The target is a LuxR family transcriptional regulator from Gryllotalpicola, possibly a single domain of the protein. Its site combines an acidic N-terminal loop, parts of two helices and a loop rich in leucine and proline. The binder is an antibody Fv. None of these designs has been made or assayed, so all structures and binding effects are predictions.

Target sequence: MPEPHDDYDLTGRELQILGLLAHGLTAAAIGRYLRISDRTVRKHLENSYRKLHCSDRLVAVDRARAAGLLPKLPIVPPSAEARES

Starting design: VH: EVQLVESGGGLVQPGGSLRLSCATSGYDFDDLNLHWVRQAPGKGLEWVASIRVVFSYANYNQRFKGRFTISLDKSKRTAYLQMNSLRAEDTAVYYCASLQSRYRDYWGQGTLVTVSS VL: DIQMTQSPSSLSASVGDRVTITCRASQSVYFLGTNSLHWYQQKPGKAPKVLISYASRLQSGVPSRFSGSGSGTDFTLTISSLQPEDFATYYCQHRLSFPYTFGQGTKVEIK

Predicted structure:
């Protein structure tokens, strides 16, 4: 059982990355957008998955959305940035 | 040390406007989920609005949407509540609070807004 | 919207009594292994102070006589042995979905 979480202890950076994943960006694209390495993005994702009790990006995004942690509107301009799995 | 300090309360006539400030310290500002909560004299707590700082993503109690707007100045680590078209029933102490799991929930001291002729 | 209903609205008790306050949510506040339910204490003229987060997590510096229990829709705050400084109003709150809402409050008076 997960122990007490408000926002699942996700940091601002972890939320940014989950939001960008929700719009279909790859880890590499996220890294370019945030000016950090692909490896750093993957480390943040690993931490986010642990905090969200999952191991899959689609589940992670779904859980963050269902918890109301991500904005309804895209973090980047809509249709050009949005992607489905 | 973690602190939230509200300011900007005062007396205003019905129909008037007022901007409240919530200055924060002791946090990574982008980690914050800041809330405005109000309490009318002798009444309970009412959630007004919140903002997730990293996204500048605000959410409003529908009772106040359209009259109240949250904004941020990240360079000053400060959130603002712009209140327009104020009514007598908006008279309350307005609290800024940080409500998130990485830190204990912290509340400011509150700032009194009085809407009266 | 999720409504939070507290019971009782007020109570009087003596020092040393066990006090129990309940909070009922109109919909479950359980999500992904946690309950988004928080308890606050507010003394006259002061800001609220968090006592319990996520239904049962006692906040640092809060006396161990305070405890929280429950899951889903029904939650309880217990003060095992009431002290004079516990005279206050207590609120529950959920933060599962917008709008976040508080219970109407429970005023605890010391006889």

Residues are numbered sequentially along each chain, rather than by an antibody convention. Binder residues are called heavy-chain or light-chain, and their contact partners belong to the target. Each trial is compared with the working design, the best so far, which changes only when a substitution is carried forward.

## Trial 1: R52Q

Heavy-chain R52, in CDR-H2, rests against target L15. Does R52Q improve recognition of the target?

No, predicted recognition worsens. The variant has no reliable pose to inspect, but glutamine may lack the reach or positive charge that suits this acidic neighbourhood.

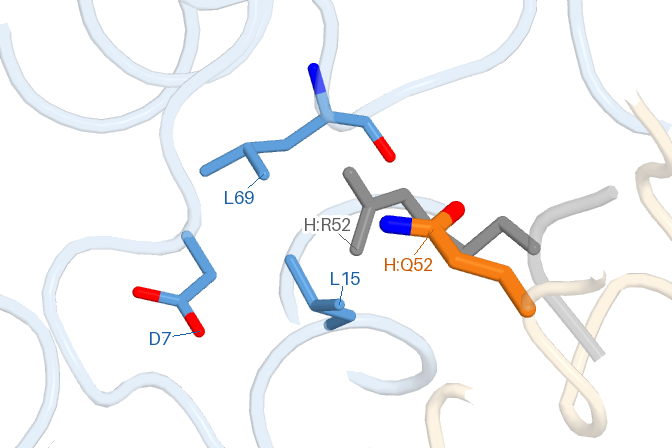
Heavy-chain R52Q near target D7, L15 and L69, with the old side chain gray, the new one orange and target residues blue. Here and below, any dashes link polar atoms that lie close in one sampled model; a bond that most other predictions lack is treated as absent in the text.

## Trial 2: L32I

Light-chain L32, in CDR-L1, touches target Y8 and R63. Does the L32I variant lose affinity?

No, predicted affinity is essentially preserved. Isoleucine keeps R63 but leaves Y8, and heavy-chain D31 loses its packing on T11. The similar hydrophobic side chain seems an adequate replacement.

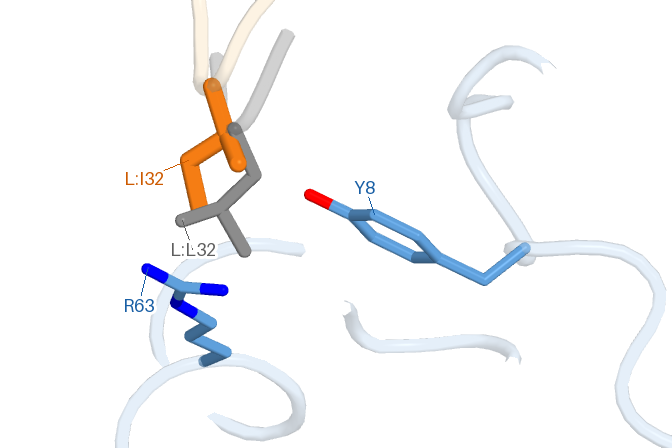
Light-chain L32I beside target Y8 and R63.

## Trial 3: F55Y and Y57F

In CDR-H2, heavy-chain F55 lies against target L15, Q16, L70, P71 and I75, while heavy-chain Y57 touches P71. With F55Y and Y57F together, is affinity gained or lost?

It is predicted to be lost, and the binder's placement becomes uncertain. A hydroxyl at 55 might suit the largely nonpolar patch poorly, but either substitution could be responsible.

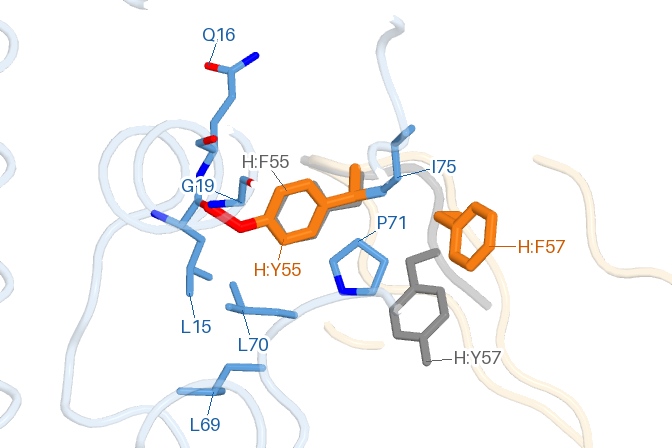
Heavy-chain F55Y and Y57F with target L15, Q16, L70, P71 and I75.

## Trial 4: Y57M

Heavy-chain Y57 contacts target P71. Should we expect Y57M to boost binding?

Yes, a boost is predicted, and Y57M enters the working design. Methionine reaches L70 as well as P71, probably because a flexible nonpolar chain follows this loop better than a ring does. Heavy-chain V54 also gains L15, while light-chain L32 leaves R63.

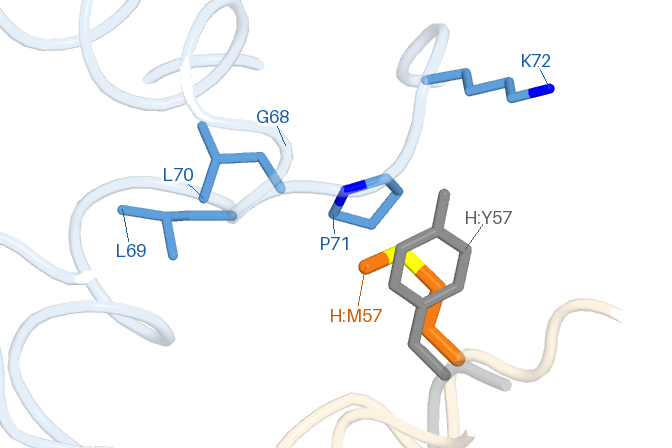
Heavy-chain Y57M beside the target loop from G68 to K72.

## Trial 5: Q100S

Heavy-chain Q100, in CDR-H3, sits against target D6. What is the binding consequence of Q100S?

Predicted binding is about the same. Serine only grazes D7, but heavy-chain S101 gains a hydrogen bond to that aspartate, perhaps offsetting the lost packing.

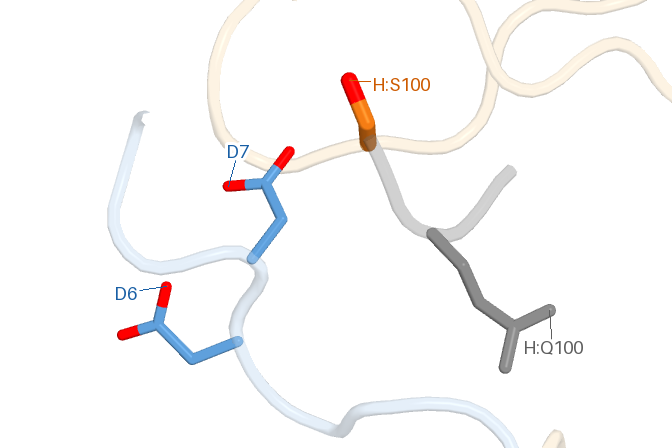
Heavy-chain Q100S near target D6 and D7.

## Trial 6: L32Y

Light-chain L32 now touches target A66. Does L32Y confer better recognition?

No, predicted recognition is largely unaffected. Tyrosine lies against R63 instead, apparently trading one contact on this helix for a comparable one.

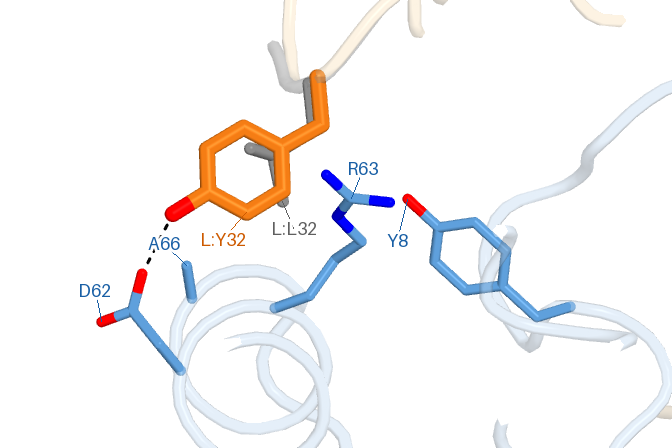
Light-chain L32Y near target Y8, R63 and A66, with the old binder laid onto the new pose.

## Trial 7: F55S

Heavy-chain F55 covers target L15, Q16, L70 and P71. Does the F55S variant lose affinity?

Yes, the predicted loss is large, and no dependable pose emerges. Small, polar serine presumably cannot replace a ring that spans the helix and the neighbouring hydrophobic loop.

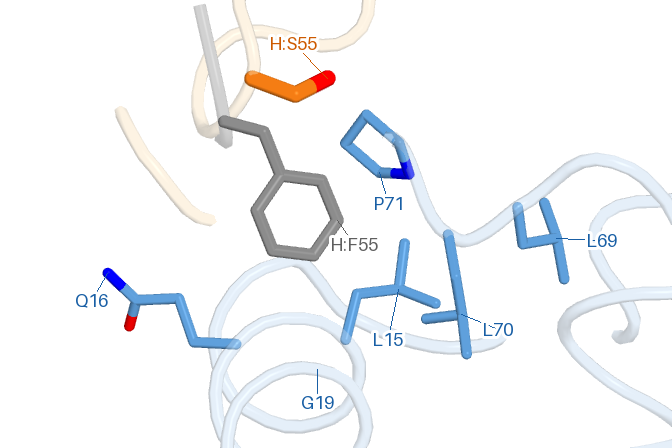
Heavy-chain F55S with target L15, Q16, L70 and P71.

## Trial 8: L96S and S97P

Light-chain L96 and S97, in CDR-L3, have no persistent contact with the target. With L96S and S97P together, does affinity rise or fall?

Predicted affinity rises, and both are carried forward. Neither new residue touches the target consistently, but light-chain L32 gains A67 and light-chain S36 hydrogen-bonds to D6. A reshaped or stiffer CDR-L3 could act indirectly, though neither substitution can be credited alone.

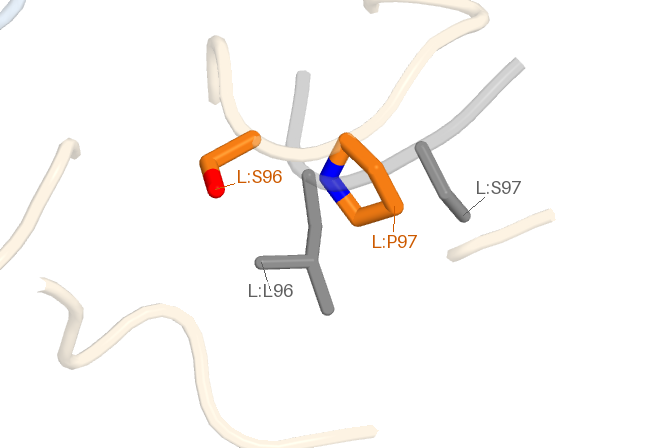
Light-chain L96S and S97P, with no target residue close enough to be drawn.

## Trial 9: V54F

Heavy-chain V54, in CDR-H2, meets target G12 and L15. Should we expect V54F to strengthen binding?

No, expect a decline. Phenylalanine touches G12 and Q16, and the binder shifts. Heavy-chain N33 and R52 gain polar contacts with D7, and R52 with the L10 backbone. However, heavy-chain D31 loses T11 and G12, and heavy-chain F55 loses L70. The ring is probably too bulky this close to the helix.

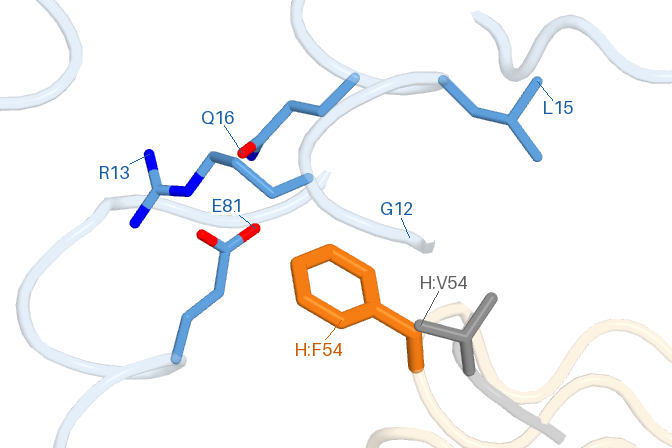
Heavy-chain V54F against target G12, R13, L15 and Q16.

## Trial 10: D31T and F55G

Heavy-chain D31, in CDR-H1, touches target T11 and hydrogen-bonds to the G12 backbone. Heavy-chain F55 contacts L15, Q16, L70 and P71. What do D31T and F55G together do to binding?

Predicted binding is greatly reduced. Neither replacement holds a lasting contact, and the binder moves. Heavy-chain V54 loses L15 and heavy-chain M57 loses L70, although heavy-chain R102 gains a salt bridge to D7. Given trial 7, removing the ring could be enough, so the effect of D31T remains unknown.

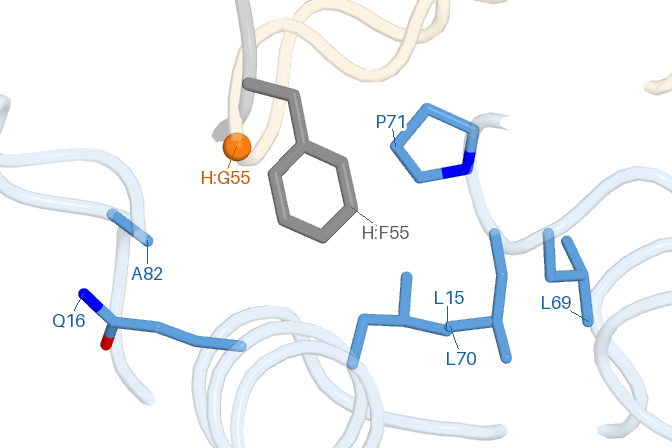
Heavy-chain F55G with target L15, Q16, L70 and P71.

## Trial 11: R57Y

Light-chain R57, in CDR-L2, lies against target E3. Does R57Y improve recognition?

No, predicted recognition stays much the same. Tyrosine rests on P4, and light-chain Y54 gains a hydrogen bond to D6. The target's N-terminal end seems to accept either side chain.

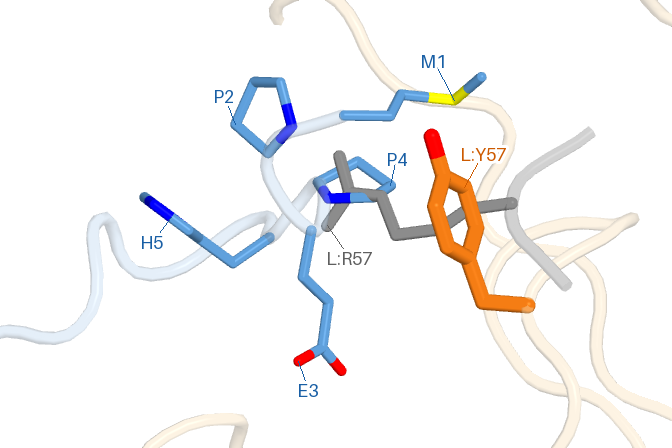
Light-chain R57Y beside target M1 to H5.

## Trial 12: L32F

Light-chain L32 now contacts target Y8, A66 and A67. Does the L32F variant lose affinity?

Yes, a loss is predicted. Phenylalanine keeps A66 and gains R63 but gives up Y8 and A67. Tyrosine was tolerated in an earlier working design, so bulk alone is no explanation, and the contacts leave the cause unsettled.

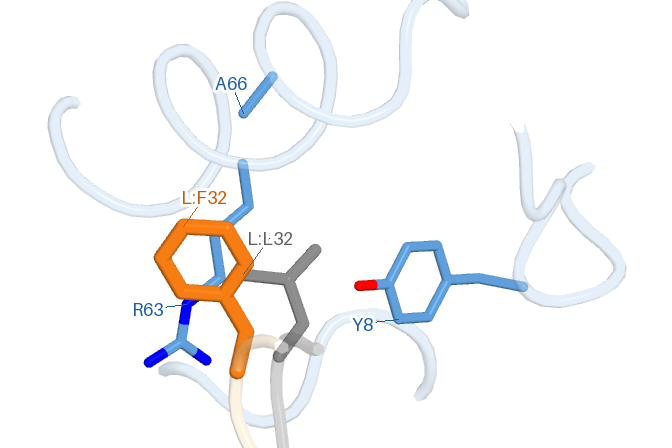
Light-chain L32F near target Y8, R63 and A66, with the old binder laid onto the new pose.

## Trial 13: M57A

Heavy-chain M57 lies along target L69, L70 and P71. Does the M57A variant gain or lose affinity?

It is predicted to lose affinity. Alanine merely brushes P71, and light-chain F31 and L32 both leave A67. Together with trial 4, this suggests that the position needs length as well as flexibility to cover the loop.

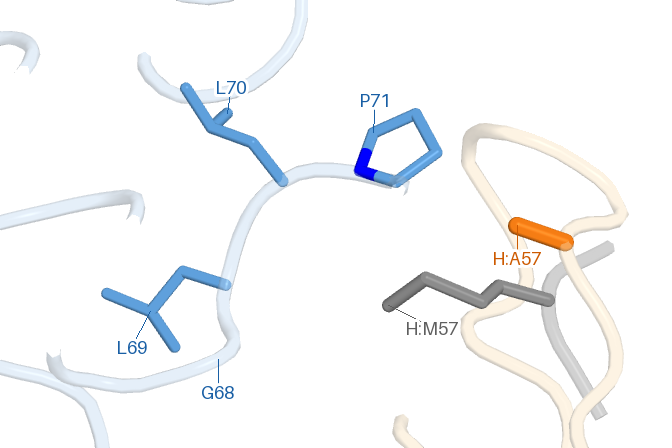
Heavy-chain M57A beside target G68 to P71.

## Trial 14: R102S

Heavy-chain R102, in CDR-H3, touches target D9 and T11, hydrogen-bonds through its backbone to D7, and sits near the positive K51. Should we expect R102S to boost binding?

Yes, a large boost is predicted, and R102S joins the working design. Serine hydrogen-bonds to D9 through both side chain and backbone. The pose shifts: heavy-chain D31 gains hydrogen bonds to the G12 and R13 backbone, and heavy-chain N33 gains one to D7. Some packing on H5, L15 and A67 is lost. Removing bulk and repulsion from K51 probably allows a better polar fit.

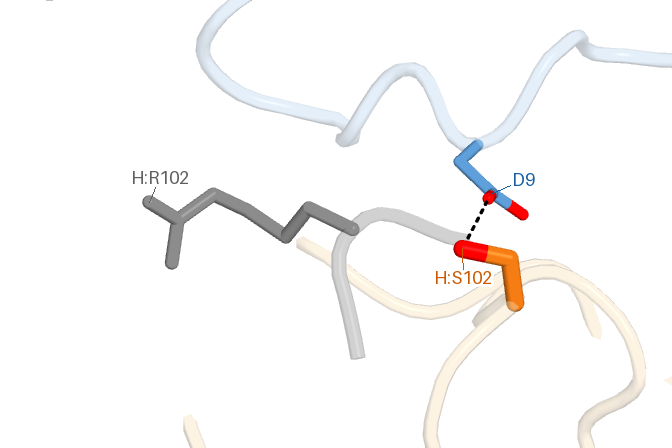
Heavy-chain R102S at target D9, with the old binder laid onto the new pose.

## Trial 15: S101H

Heavy-chain S101, in CDR-H3, hydrogen-bonds to target D9 through its backbone. What is the binding consequence of S101H?

Predicted binding is essentially unaltered. Histidine scarcely reaches D9, but new hydrogen bonds from light-chain Y54 to D9 and light-chain S96 to H5 may compensate.

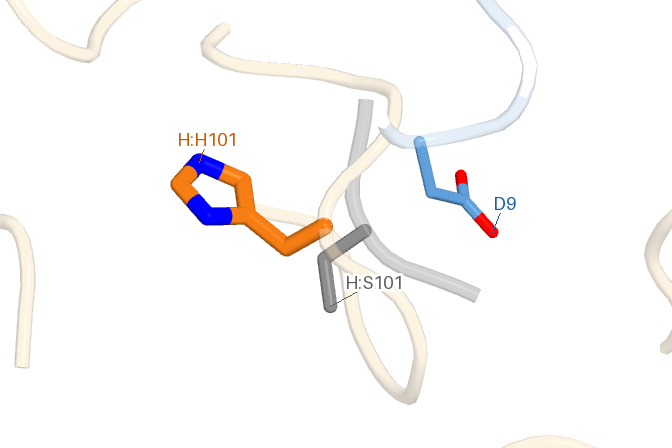
Heavy-chain S101H near target D9.

## Trial 16: Q100Y

Heavy-chain Q100 now only skims target D7, D9, L10 and T11. Does Q100Y confer better recognition?

No, predicted recognition hardly changes. Tyrosine settles against D9, and light-chain S96 hydrogen-bonds to H5. Since serine was also tolerated, this side chain seems to matter little.

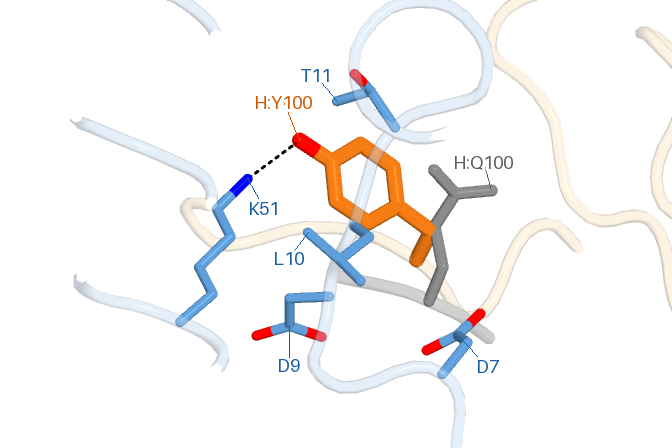
Heavy-chain Q100Y with target D7, D9, L10, T11 and K51.

## What the target wants

The best design carries heavy-chain Y57M and R102S with light-chain L96S and S97P. It is predicted to bind far better than the starting design.

Final design: VH: EVQLVESGGGLVQPGGSLRLSCATSGYDFDDLNLHWVRQAPGKGLEWVASIRVVFSMANYNQRFKGRFTISLDKSKRTAYLQMNSLRAEDTAVYYCASLQSSYRDYWGQGTLVTVSS VL: DIQMTQSPSSLSASVGDRVTITCRASQSVYFLGTNSLHWYQQKPGKAPKVLISYASRLQSGVPSRFSGSGSGTDFTLTISSLQPEDFATYYCQHRSPFPYTFGQGTKVEIK

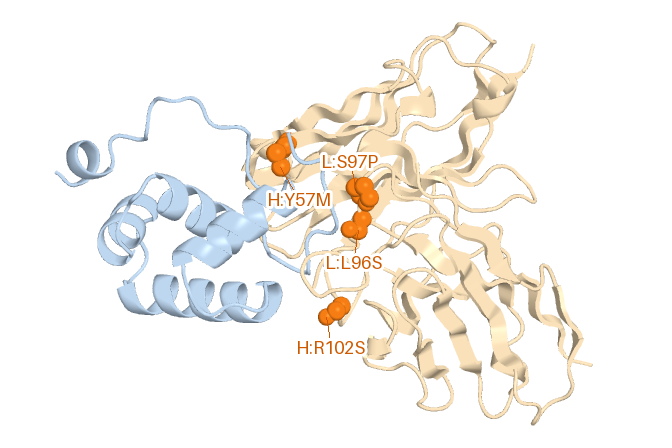
The whole final complex, with the target pale blue, the binder pale orange and side chains that differ from the start as orange spheres.

The predictions favor nonpolar coverage of target L15 and L69 to P71. This calls for phenylalanine at heavy-chain 55, a long, flexible methionine at 57 and a compact valine at 54. They also favor arginine at heavy-chain 52, which in the final model touches L15 and forms a salt bridge with D7.

Along the acidic loop, the predictions favor well-placed hydrogen-bond partners, notably a small serine at heavy-chain 102 facing D9. Heavy-chain N33 engages D7, and heavy-chain D31 holds the G12 and R13 backbone. Light-chain S36, H38, Y54 and R95 surround D6, although they were never varied. Light-chain S96 and P97 are favored as a pair and end up against H5.

Heavy-chain 100 and 101 and light-chain 57 tolerate the replacements tried, while light-chain 32 accepts isoleucine or tyrosine without predicted gain. The models argue against shrinking heavy-chain 55 or 57 to a small residue, glutamine at heavy-chain 52, and phenylalanine at heavy-chain 54 or light-chain 32. They also disfavor arginine at heavy-chain 102, near target K51, even though the surrounding site is acidic.